The target is the Ner winged helix-turn-helix DNA-binding domain-containing protein from Oceanospirillaceae.

Target sequence: MSKTISAHSVQDDWSRQRVLFAVRDKGISFAELARRHGYQNPRTLYNVFYAPYPKAQKIIADFLEVNPEEIWPSRYQAGFAA

Starting antibody Fv, numbered sequentially along each chain: VH: EVQLVESGGGLVQPKGSLKLSCATSGFSLSDGFAHWVRQAPGKDLEWVARILSKANSYATYYAASVKDRITISRDDSQSMLYLEMNSLRSEDTAMYYCVRSGKSESGKYQIFWGQGTTLTVSS VL: EIQMTQTTSSLSASLGDRVTISCRASQDIYGFLNWYQQQPDGAVKLLIYYTNRLQSGVPSRFSGSGSGTDYSLTITNLEQEDIATYFCQQHFGSVYTFGGGTKLEIK

Structure prediction before any mutation:
């Protein structure tokens, strides 16, 4: 994989609290979002906050109606292969 | 090419019922959210309802002004969106737009609007 | 529900001008703000999503900015085709709301 210089650090990413607030203001808890997507244990969806987790990133971003690179810019860089 | 085409509008009596339809093409409906937005003559745009994707259990949300009189629904296999309205009032007179939000084929978040269909509630 | 206010209901400007349309939310909406253009015939399209992301096919003379409760749409080098009404819309809450619109006319 070709190495490129990252334009963003994890400090540019939304905080966990900001993500949780955004989901709540859409009318459900983070745990309920997880259950809707088939997670028996909602803690599994929380793993998104600790490491890159493309499936969870898509679930959250789609629910919030934004692209996931708006929430986790450090995880979406030029030259990064998916 | 992306298209959303509303139909089923017309003239109805107060307290009547009507079901609006929206045929979609040129994109995958199944991954997106769908909305209805209305605009009374000379007035602001008003969001009416949305229905989420299958992955979100088709959850629905309604504006308070229409709650309990309106049902949004979708049929992903036929690429159709619907708005069923009951107990119609004169203030429901408007142009009704169907709207799809979600990722395009390019992977970017996009929002597509239909051309609208007119509902007139006579008094 | 979150109220969106566009205090300027109509605006007149000349071809080639720079105009700015303002939109204020009743609470922080964290950048969940879209801009739409409605043509005189009623057709609506998205211009800007999430504060400042330009939609495909929209001229680069359109731009968006803002944060918190205060947002704006800027149009530079105004052209005849820009005669339209411009609406802001928030999608932070569970109930979405639009501003009252700003009608742009060319002198």
């Amino acid at each position: 994989m070709s190495k490129t210089i990252s334009a963003h650090s994890v400090q540019d990413d939304w905080s966990r609290q900001r993500v949780l607030f955004a989901v709540r203001d859409k009318g459900i808890s983070f745990a309920e979002l997880a259950r809707r997507h088939g997670y028996q244990n909602p803690r599994t969806l929380y793993n998104v906050f600790y490491a890159p987790y493309p499936k969870a990133q898509k679930i959250i971003a789609d629910f919030l109606e934004v692209n996931p690179e708006e929430i986790w810019p450090s995880r979406y860089q030029a030259g990064f292969a998916a | 090419e992306v298209q959303l085409v509303e139909s089923g509008g017309g003239l109805v009596q107060p307290k009547g019922s009507l079901k609006l339809s929206c045929a979609t093409s040129g994109f995958s409906l199944s991954d997106g959210f769908a909305h209805w937005v209305r605009q009374a003559p000379g007035k602001d745009l008003e969001w009416v309802a949305r229905i989420l994707s299958k992955a979100n259990s088709y959850a629905t949300y309604y504006a308070a002004s229409v709650k309990d009189r309106i049902t949004i629904s979708r049929d992903d296999s036929q690429s159709m969106l619907y708005l069923e309205m009951n107990s119609l009032r004169s203030e429901d007179t408007a142009m009704y737009y169907c709207v799809r939000s979600g990722k395009s084929e390019s992977g970017k978040y996009q929002i597509f609007w239909g051309q609208g269909t007119t509902l007139t509630v006579s008094s | 529900e979150i109220q969106m206010t566009q205090t300027t209901s109509s605006l007149s400007a000349s071809l080639g001008d720079r105009v700015t349309i303002s939109c204020r939310a009743s609470q922080d909406i964290y950048g969940f703000l879209n801009w739409y253009q409605q043509q005189p015939d009623g057709a609506v399209k998205l211009l800007i999503y999430y504060t400042n992301r330009l939609q495909s096919g929209v001229p680069s003379r359109f731009s968006g900015s803002g944060s918190g409760t205060d947002y704006s749409l800027t149009i530079t080098n105004l052209e005849q085709e820009d005669i339209a009404t411009y609406f802001c819309q928030q999608h932070f809450g569970s109930v979405y709301t639009f501003g009252g619109g700003t009608k742009l006319e060319i002198k």

All structures described here, and all gains, losses and neutral effects, are computed rather than measured.

## Design 1

Heavy-chain tyrosine 109 changes to alanine, light-chain glycine 93 to aspartate and light-chain tyrosine 96 to isoleucine. Both tyrosines hydrogen-bond to target Glu65, while the glycine grazes target Asp25 and Lys26. Predicted affinity falls sharply. No reliable pose emerges, but removing partners of Glu65 and placing an acid near Asp25 are both plausible costs.

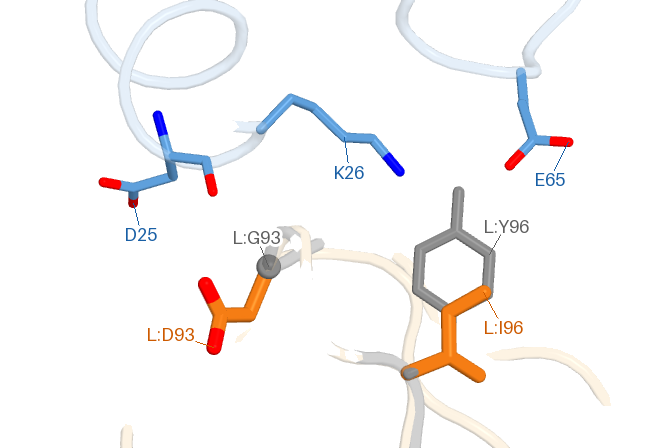
Light-chain tyrosine 96 to isoleucine and glycine 93 to aspartate, overlaid on the earlier pose, with old side chains gray, new ones orange and target Asp25, Lys26 and Glu65 blue. Dashes in these pictures mark polar contacts in a single prediction; the discussion ignores those that don't recur across predictions.

## Design 2

Heavy-chain lysine 103, which skims target Asp62, changes to arginine, and heavy-chain tyrosine 109, bonded to target Glu65, to methionine. The design is predicted to bind more tightly and becomes the running best. Arg103 forms a salt bridge with Asp62 and rests on target Pro68, which may outweigh repulsion from target Lys58. Met109 lies against target Glu65 and Val66.

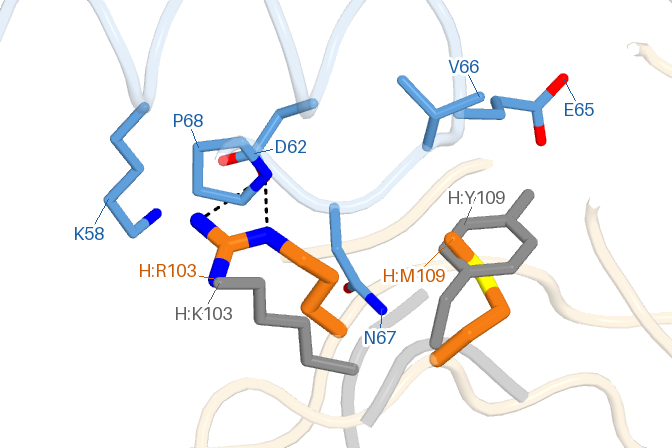
Heavy-chain lysine 103 to arginine and tyrosine 109 to methionine, near target Asp62, Glu65, Val66 and Pro68.

## Design 3

Heavy-chain phenylalanine 33 changes to valine and light-chain phenylalanine 32 to asparagine. The first ring contacts target Phe63 and Glu65, the second target Trp14, Leu64 and Val66. The predicted effect is strongly negative. Without a dependable pose, lost hydrophobic packing is only a likely explanation.

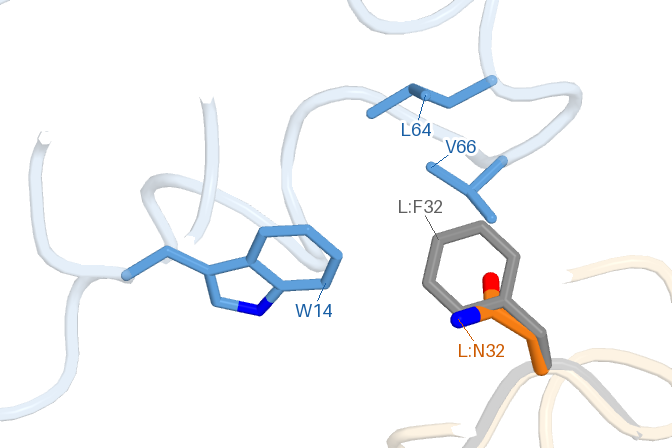
Light-chain phenylalanine 32 to asparagine, overlaid on the earlier pose beside target Trp14, Leu64 and Val66.

## Design 4

Heavy-chain methionine 109, against target Glu65 and Val66, reverts to tyrosine. Light-chain phenylalanine 92, against target Phe21, Ala22 and Asp25, changes to proline. The calculation disfavors the pair. Tyr109 gives up Val66, Pro92 makes little contact, and light-chain Ser94 loses its backbone hydrogen bond to Asp25, suggesting that proline distorts the loop.

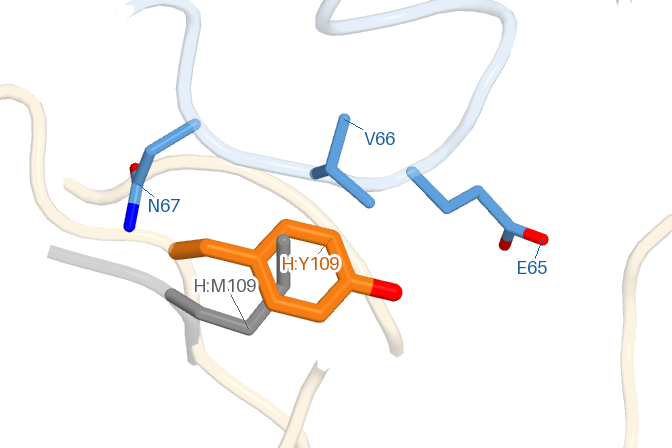
Heavy-chain methionine 109 to tyrosine, near target Glu65, Val66 and Asn67.

## Design 5

Light-chain tyrosine 49, a framework residue hydrogen-bonded to target Asn67, changes to arginine. Light-chain arginine 53, salt-bridged to target Glu70, changes to lysine. Predicted affinity rises, and both edits are kept. Arg49 takes over the salt bridge while Lys53 still touches Glu70, and heavy-chain Lys108 pairs with target Glu69. Positive charge appears better placed along this acidic stretch.

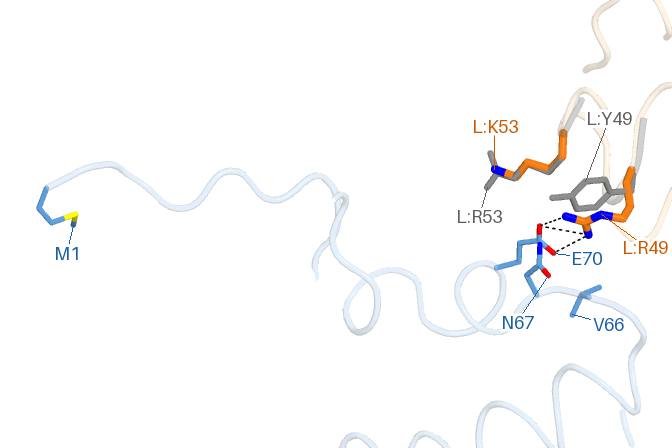
Light-chain tyrosine 49 to arginine and arginine 53 to lysine, near target Asn67 and Glu70.

## Design 6

Heavy-chain histidine 35, now hydrogen-bonded to target Glu65, changes to valine, and heavy-chain glycine 107, close to target Asn67, to alanine. The pair is predicted to be very damaging, and no reliable pose results. Valine cannot supply the hydrogen bond, and alanine may restrict a loop that needs glycine's flexibility.

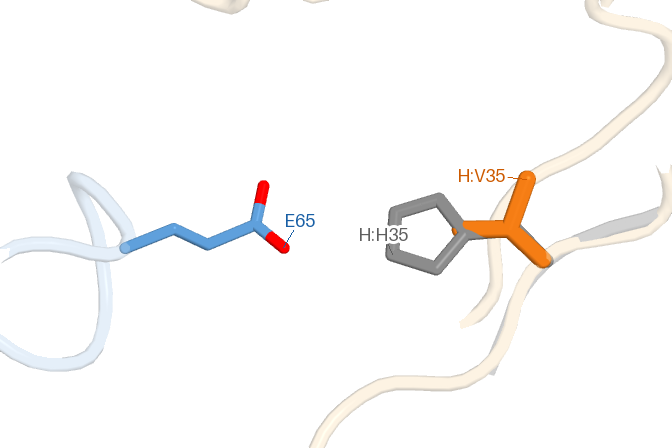
Heavy-chain histidine 35 to valine, overlaid on the earlier pose beside target Glu65.

## Design 7

Heavy-chain serine 57 changes to tryptophan, light-chain glycine 31 to lysine and light-chain phenylalanine 92 to leucine. The serine grazes target Arg36, the glycine has no stable contact, and the phenylalanine covers target Phe21, Ala22 and Asp25. The predicted effect is positive, and all three edits join the running best.

Trp57 lays its broad ring against target Arg36 and His37, Leu92 makes a backbone hydrogen bond to target Lys26, and Lys31 finds no steady partner. The added aromatic packing plausibly helps, although no edit can be credited alone.

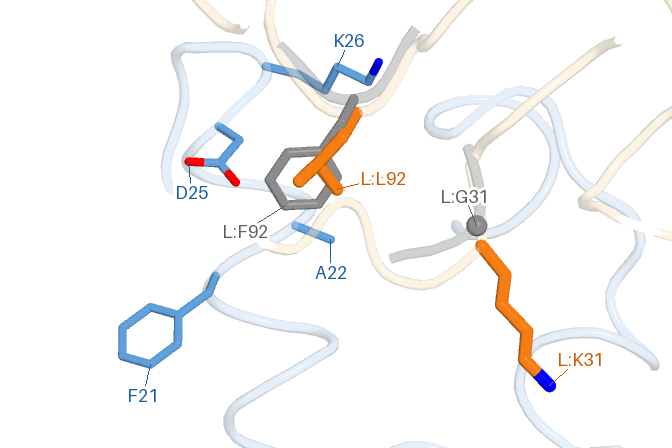
Light-chain phenylalanine 92 to leucine and glycine 31 to lysine, with target Phe21, Ala22, Asp25 and Lys26.

## Design 8

Heavy-chain arginine 50, near the like charge of target Lys26, changes to tryptophan. Light-chain leucine 92, bonded to that same lysine, changes to isoleucine. This design is predicted to bind more weakly. Trp50 contacts target Lys26 and Glu65, while Ile92 loses the backbone bond. Crowding a polar site may cost more than removing the repulsion saves.

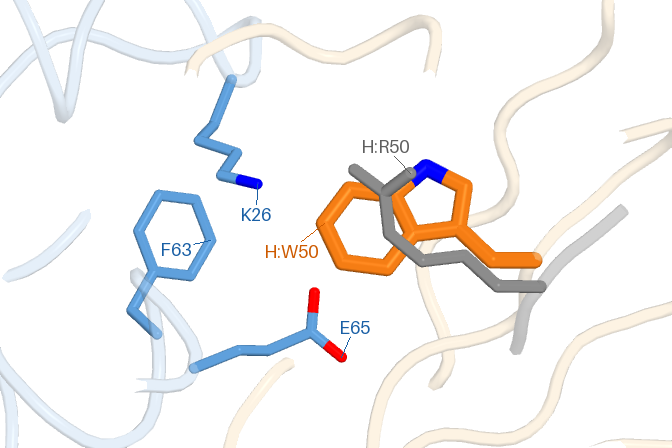
Heavy-chain arginine 50 to tryptophan, near target Lys26, Phe63 and Glu65.

## Design 9

Heavy-chain alanine 55 changes to histidine, heavy-chain arginine 103 to isoleucine and light-chain lysine 53 to asparagine. The arginine bonds to target Asp62, Val66 and Asn67; the alanine only brushes target Arg36 and His37, and the lysine target Glu70. Predicted affinity falls. His55 stays peripheral and Asn53 hydrogen-bonds to Glu70, but Ile103 merely rests on Asp62. The lost polar network is the likeliest cause.

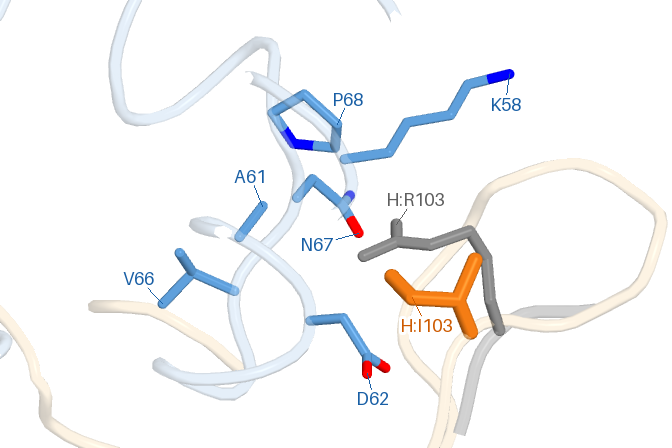
Heavy-chain arginine 103 to isoleucine, near target Asp62, Val66 and Asn67.

## Design 10

Heavy-chain leucine 52, on target Phe63, changes to phenylalanine. Light-chain tyrosine 30, on target Arg18, changes to lysine, and light-chain phenylalanine 32, on target Trp14, Leu64 and Val66, to asparagine. The combination is strongly disfavored by the calculation. Phe52 and Lys30 preserve their predecessors' contacts, whereas Asn32 scarcely reaches the target. It is probably too small and polar for this hydrophobic patch.

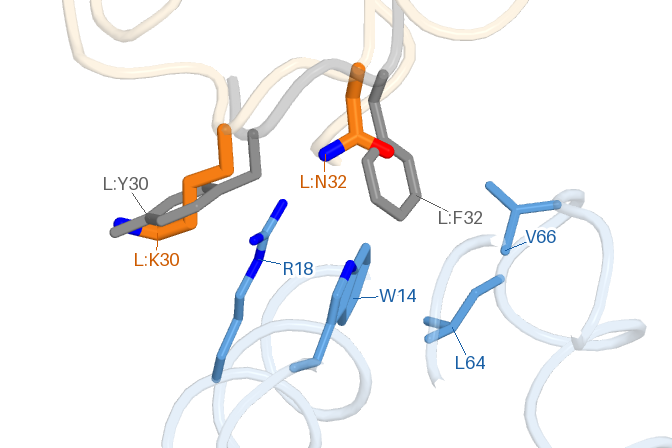
Light-chain phenylalanine 32 to asparagine and tyrosine 30 to lysine, near target Trp14, Arg18, Leu64 and Val66.

## Design 11

Heavy-chain phenylalanine 33, on target Asp62, Phe63 and Glu65, changes to leucine. Light-chain tyrosine 50, hydrogen-bonded to target Trp14 and Glu70, changes to phenylalanine, and light-chain leucine 92, bonded to target Lys26, to isoleucine. The edits are predicted to be tolerated, with little net change, and the running best stands.

Leu33 still touches Glu65, and Phe50 keeps the ring's packing against target Val66 and Glu70. The hydrogen bonds of both light-chain positions disappear, as do those from heavy-chain His35 and Ser101 to Glu65. A new salt bridge from heavy-chain Arg50 to Glu65 may compensate.

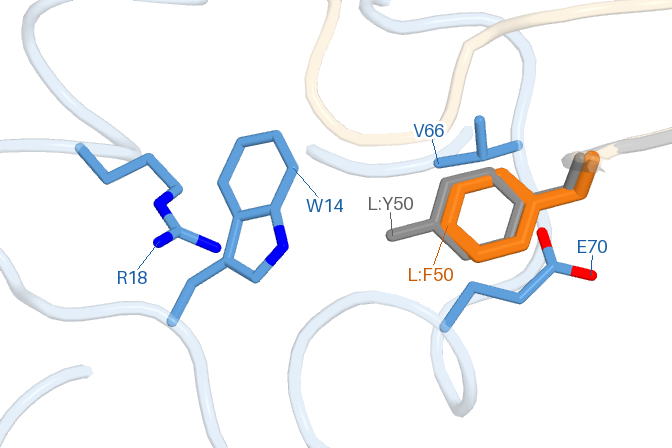
Light-chain tyrosine 50 to phenylalanine, near target Trp14, Val66 and Glu70.

## Design 12

Heavy-chain leucine 52, on target Phe63, changes to tryptophan, and heavy-chain lysine 108, salt-bridged to target Glu69, to histidine. The predicted effect is negative. Trp52 additionally reaches target Leu33, but the shorter, mostly neutral His108 loses the salt bridge. Extra packing apparently does not make up for the charge pair.

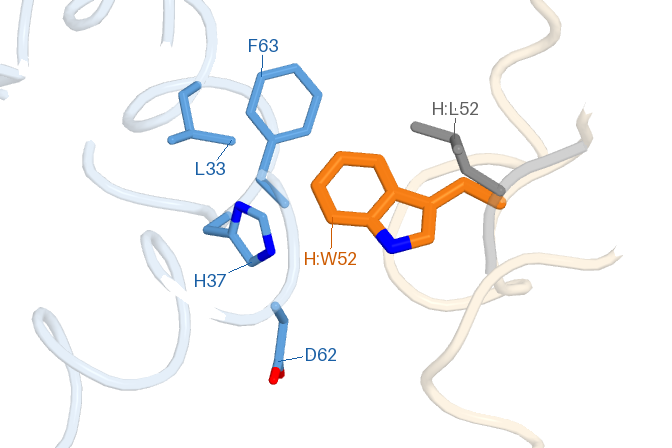
Heavy-chain leucine 52 to tryptophan, near target Leu33 and Phe63.

## Design 13

Light-chain phenylalanine 32, on the target's hydrophobic patch, changes to tyrosine, and light-chain lysine 53, near target Glu70, to asparagine. Predicted affinity falls steeply. Asn53 bonds to Glu70, but Tyr32 retains only target Trp14, losing Leu64 and Val66. The added hydroxyl may keep the ring from seating properly.

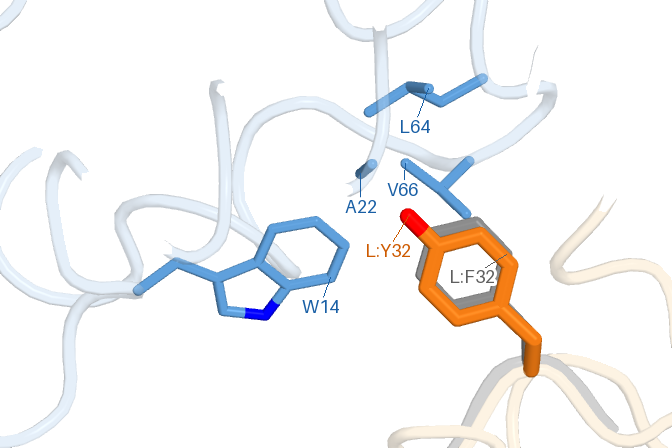
Light-chain phenylalanine 32 to tyrosine, near target Trp14, Leu64 and Val66.

## Design 14

Light-chain arginine 49, paired with target Glu70, changes to serine. Light-chain histidine 91, which contacts target Lys26, Glu65 and the Leu64 backbone, changes to methionine. The design is predicted to bind much more weakly. Ser49 has no stable contact, and Met91 keeps Lys26 and Glu65 but loses the hydrogen bond to Leu64. Either polar loss could contribute.

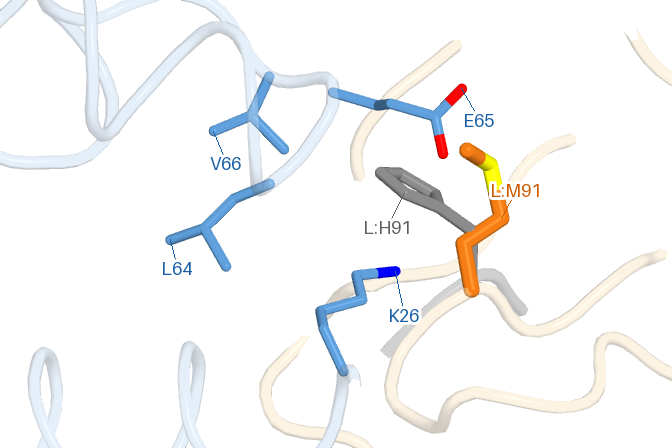
Light-chain histidine 91 to methionine, near target Lys26, Leu64 and Glu65.

## Design 15

In the light chain, tyrosine 30 changes to alanine, phenylalanine 32 to tryptophan and histidine 91 to tyrosine. On the target, these residues cover Arg18, the hydrophobic patch, Lys26 and Glu65. The set is predicted to be severely damaging. Trp32 extends to target Glu70 and Ile71, Tyr91 shifts to target Val66 and Glu70, and Ala30 trades Arg18 for target Trp14. Heavy-chain contacts also rearrange, so the larger rings may displace the whole interface despite their new contacts.

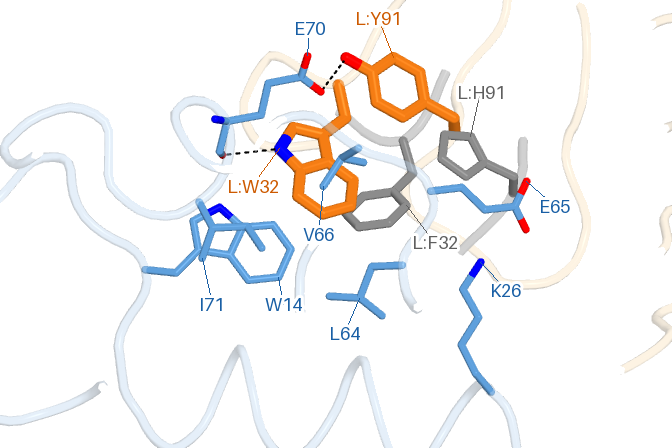
Light-chain phenylalanine 32 to tryptophan and histidine 91 to tyrosine, near target Trp14, Val66, Glu70 and Ile71.

## Design 16

Heavy-chain glycine 107, near target Asn67, changes to aspartate, and heavy-chain lysine 108, paired with target Glu69, to leucine. Light-chain tyrosine 50, touching target Trp14, Val66 and Glu70, changes to arginine. The calculation disfavors this design. Asp107 gains a salt bridge to target Lys58, but Leu108 cannot pair with Glu69 and light-chain Arg50 retains only Glu70. Those losses seem to outweigh the gain.

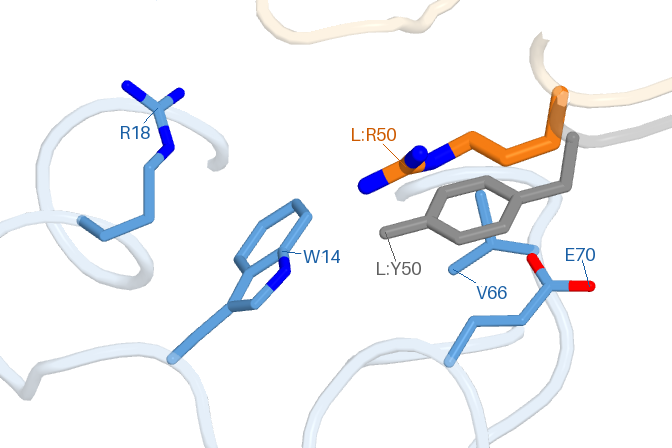
Light-chain tyrosine 50 to arginine, near target Trp14, Val66 and Glu70.

## Design 17

Heavy-chain alanine 55, near target Arg36 and His37, changes to proline. Light-chain tyrosine 30, on target Arg18, changes to phenylalanine, and light-chain phenylalanine 32, on the hydrophobic patch, to tyrosine. The predicted effect is strongly negative. Pro55 and Phe30 keep the earlier contacts, while Tyr32 again loses target Leu64, which makes its hydroxyl the main suspect.

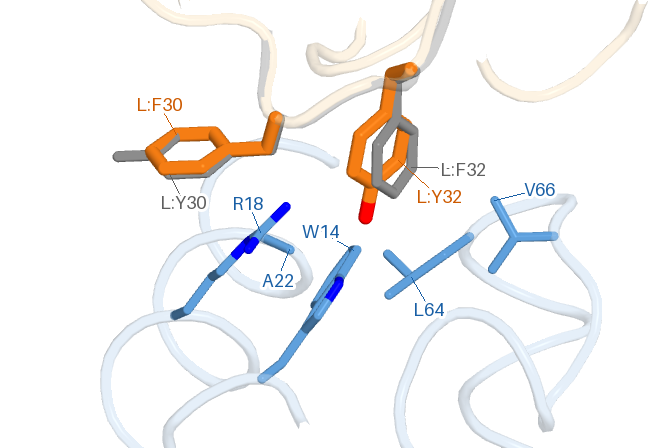
Light-chain phenylalanine 32 to tyrosine and tyrosine 30 to phenylalanine, near target Trp14, Arg18, Leu64 and Val66.

## What the predictions favor

Design 7 is the overall best, combining its own edits with those of designs 2 and 5. Its interface is confidently modelled, and it is predicted to bind far more tightly than the start.

Final sequence: VH: EVQLVESGGGLVQPKGSLKLSCATSGFSLSDGFAHWVRQAPGKDLEWVARILSKANWYATYYAASVKDRITISRDDSQSMLYLEMNSLRSEDTAMYYCVRSGRSESGKMQIFWGQGTTLTVSS VL: EIQMTQTTSSLSASLGDRVTISCRASQDIYKFLNWYQQQPDGAVKLLIRYTNKLQSGVPSRFSGSGSGTDYSLTITNLEQEDIATYFCQQHLGSVYTFGGGTKLEIK

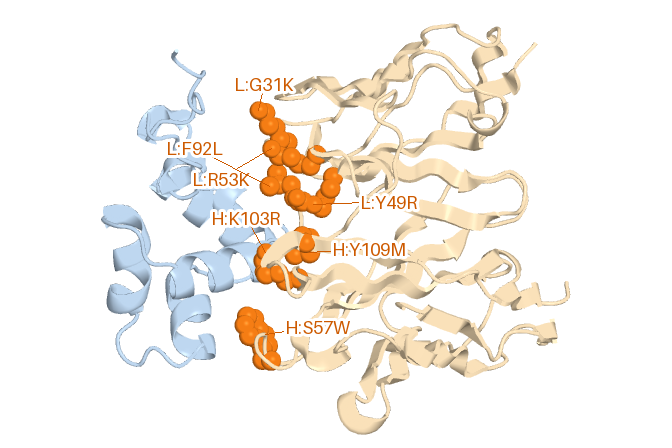
The final complex, with the target pale blue, the binder pale orange and side chains that differ from the start as orange spheres.

The predictions favor phenylalanine at light-chain 32, covering target Trp14, Leu64 and Val66. Every design with asparagine, tyrosine or tryptophan there fares much worse, although always alongside other edits. Around target Lys26 and Glu65, the preference is for hydrogen-bonding rings: light-chain His91 and Tyr96 and heavy-chain His35. The target's acidic Asp62, Glu69 and Glu70 suit long, positive side chains at heavy-chain 103, heavy-chain 108 and light-chain 49, respectively. Heavy-chain Trp57 and Met109 and an aromatic ring at light-chain 50 supply further packing.

The calculations generally disfavor giving up those salt bridges, putting proline at light-chain 92, or adding bulk at heavy-chain 50 or light-chain 91. New contacts elsewhere seldom make up for disturbing this core.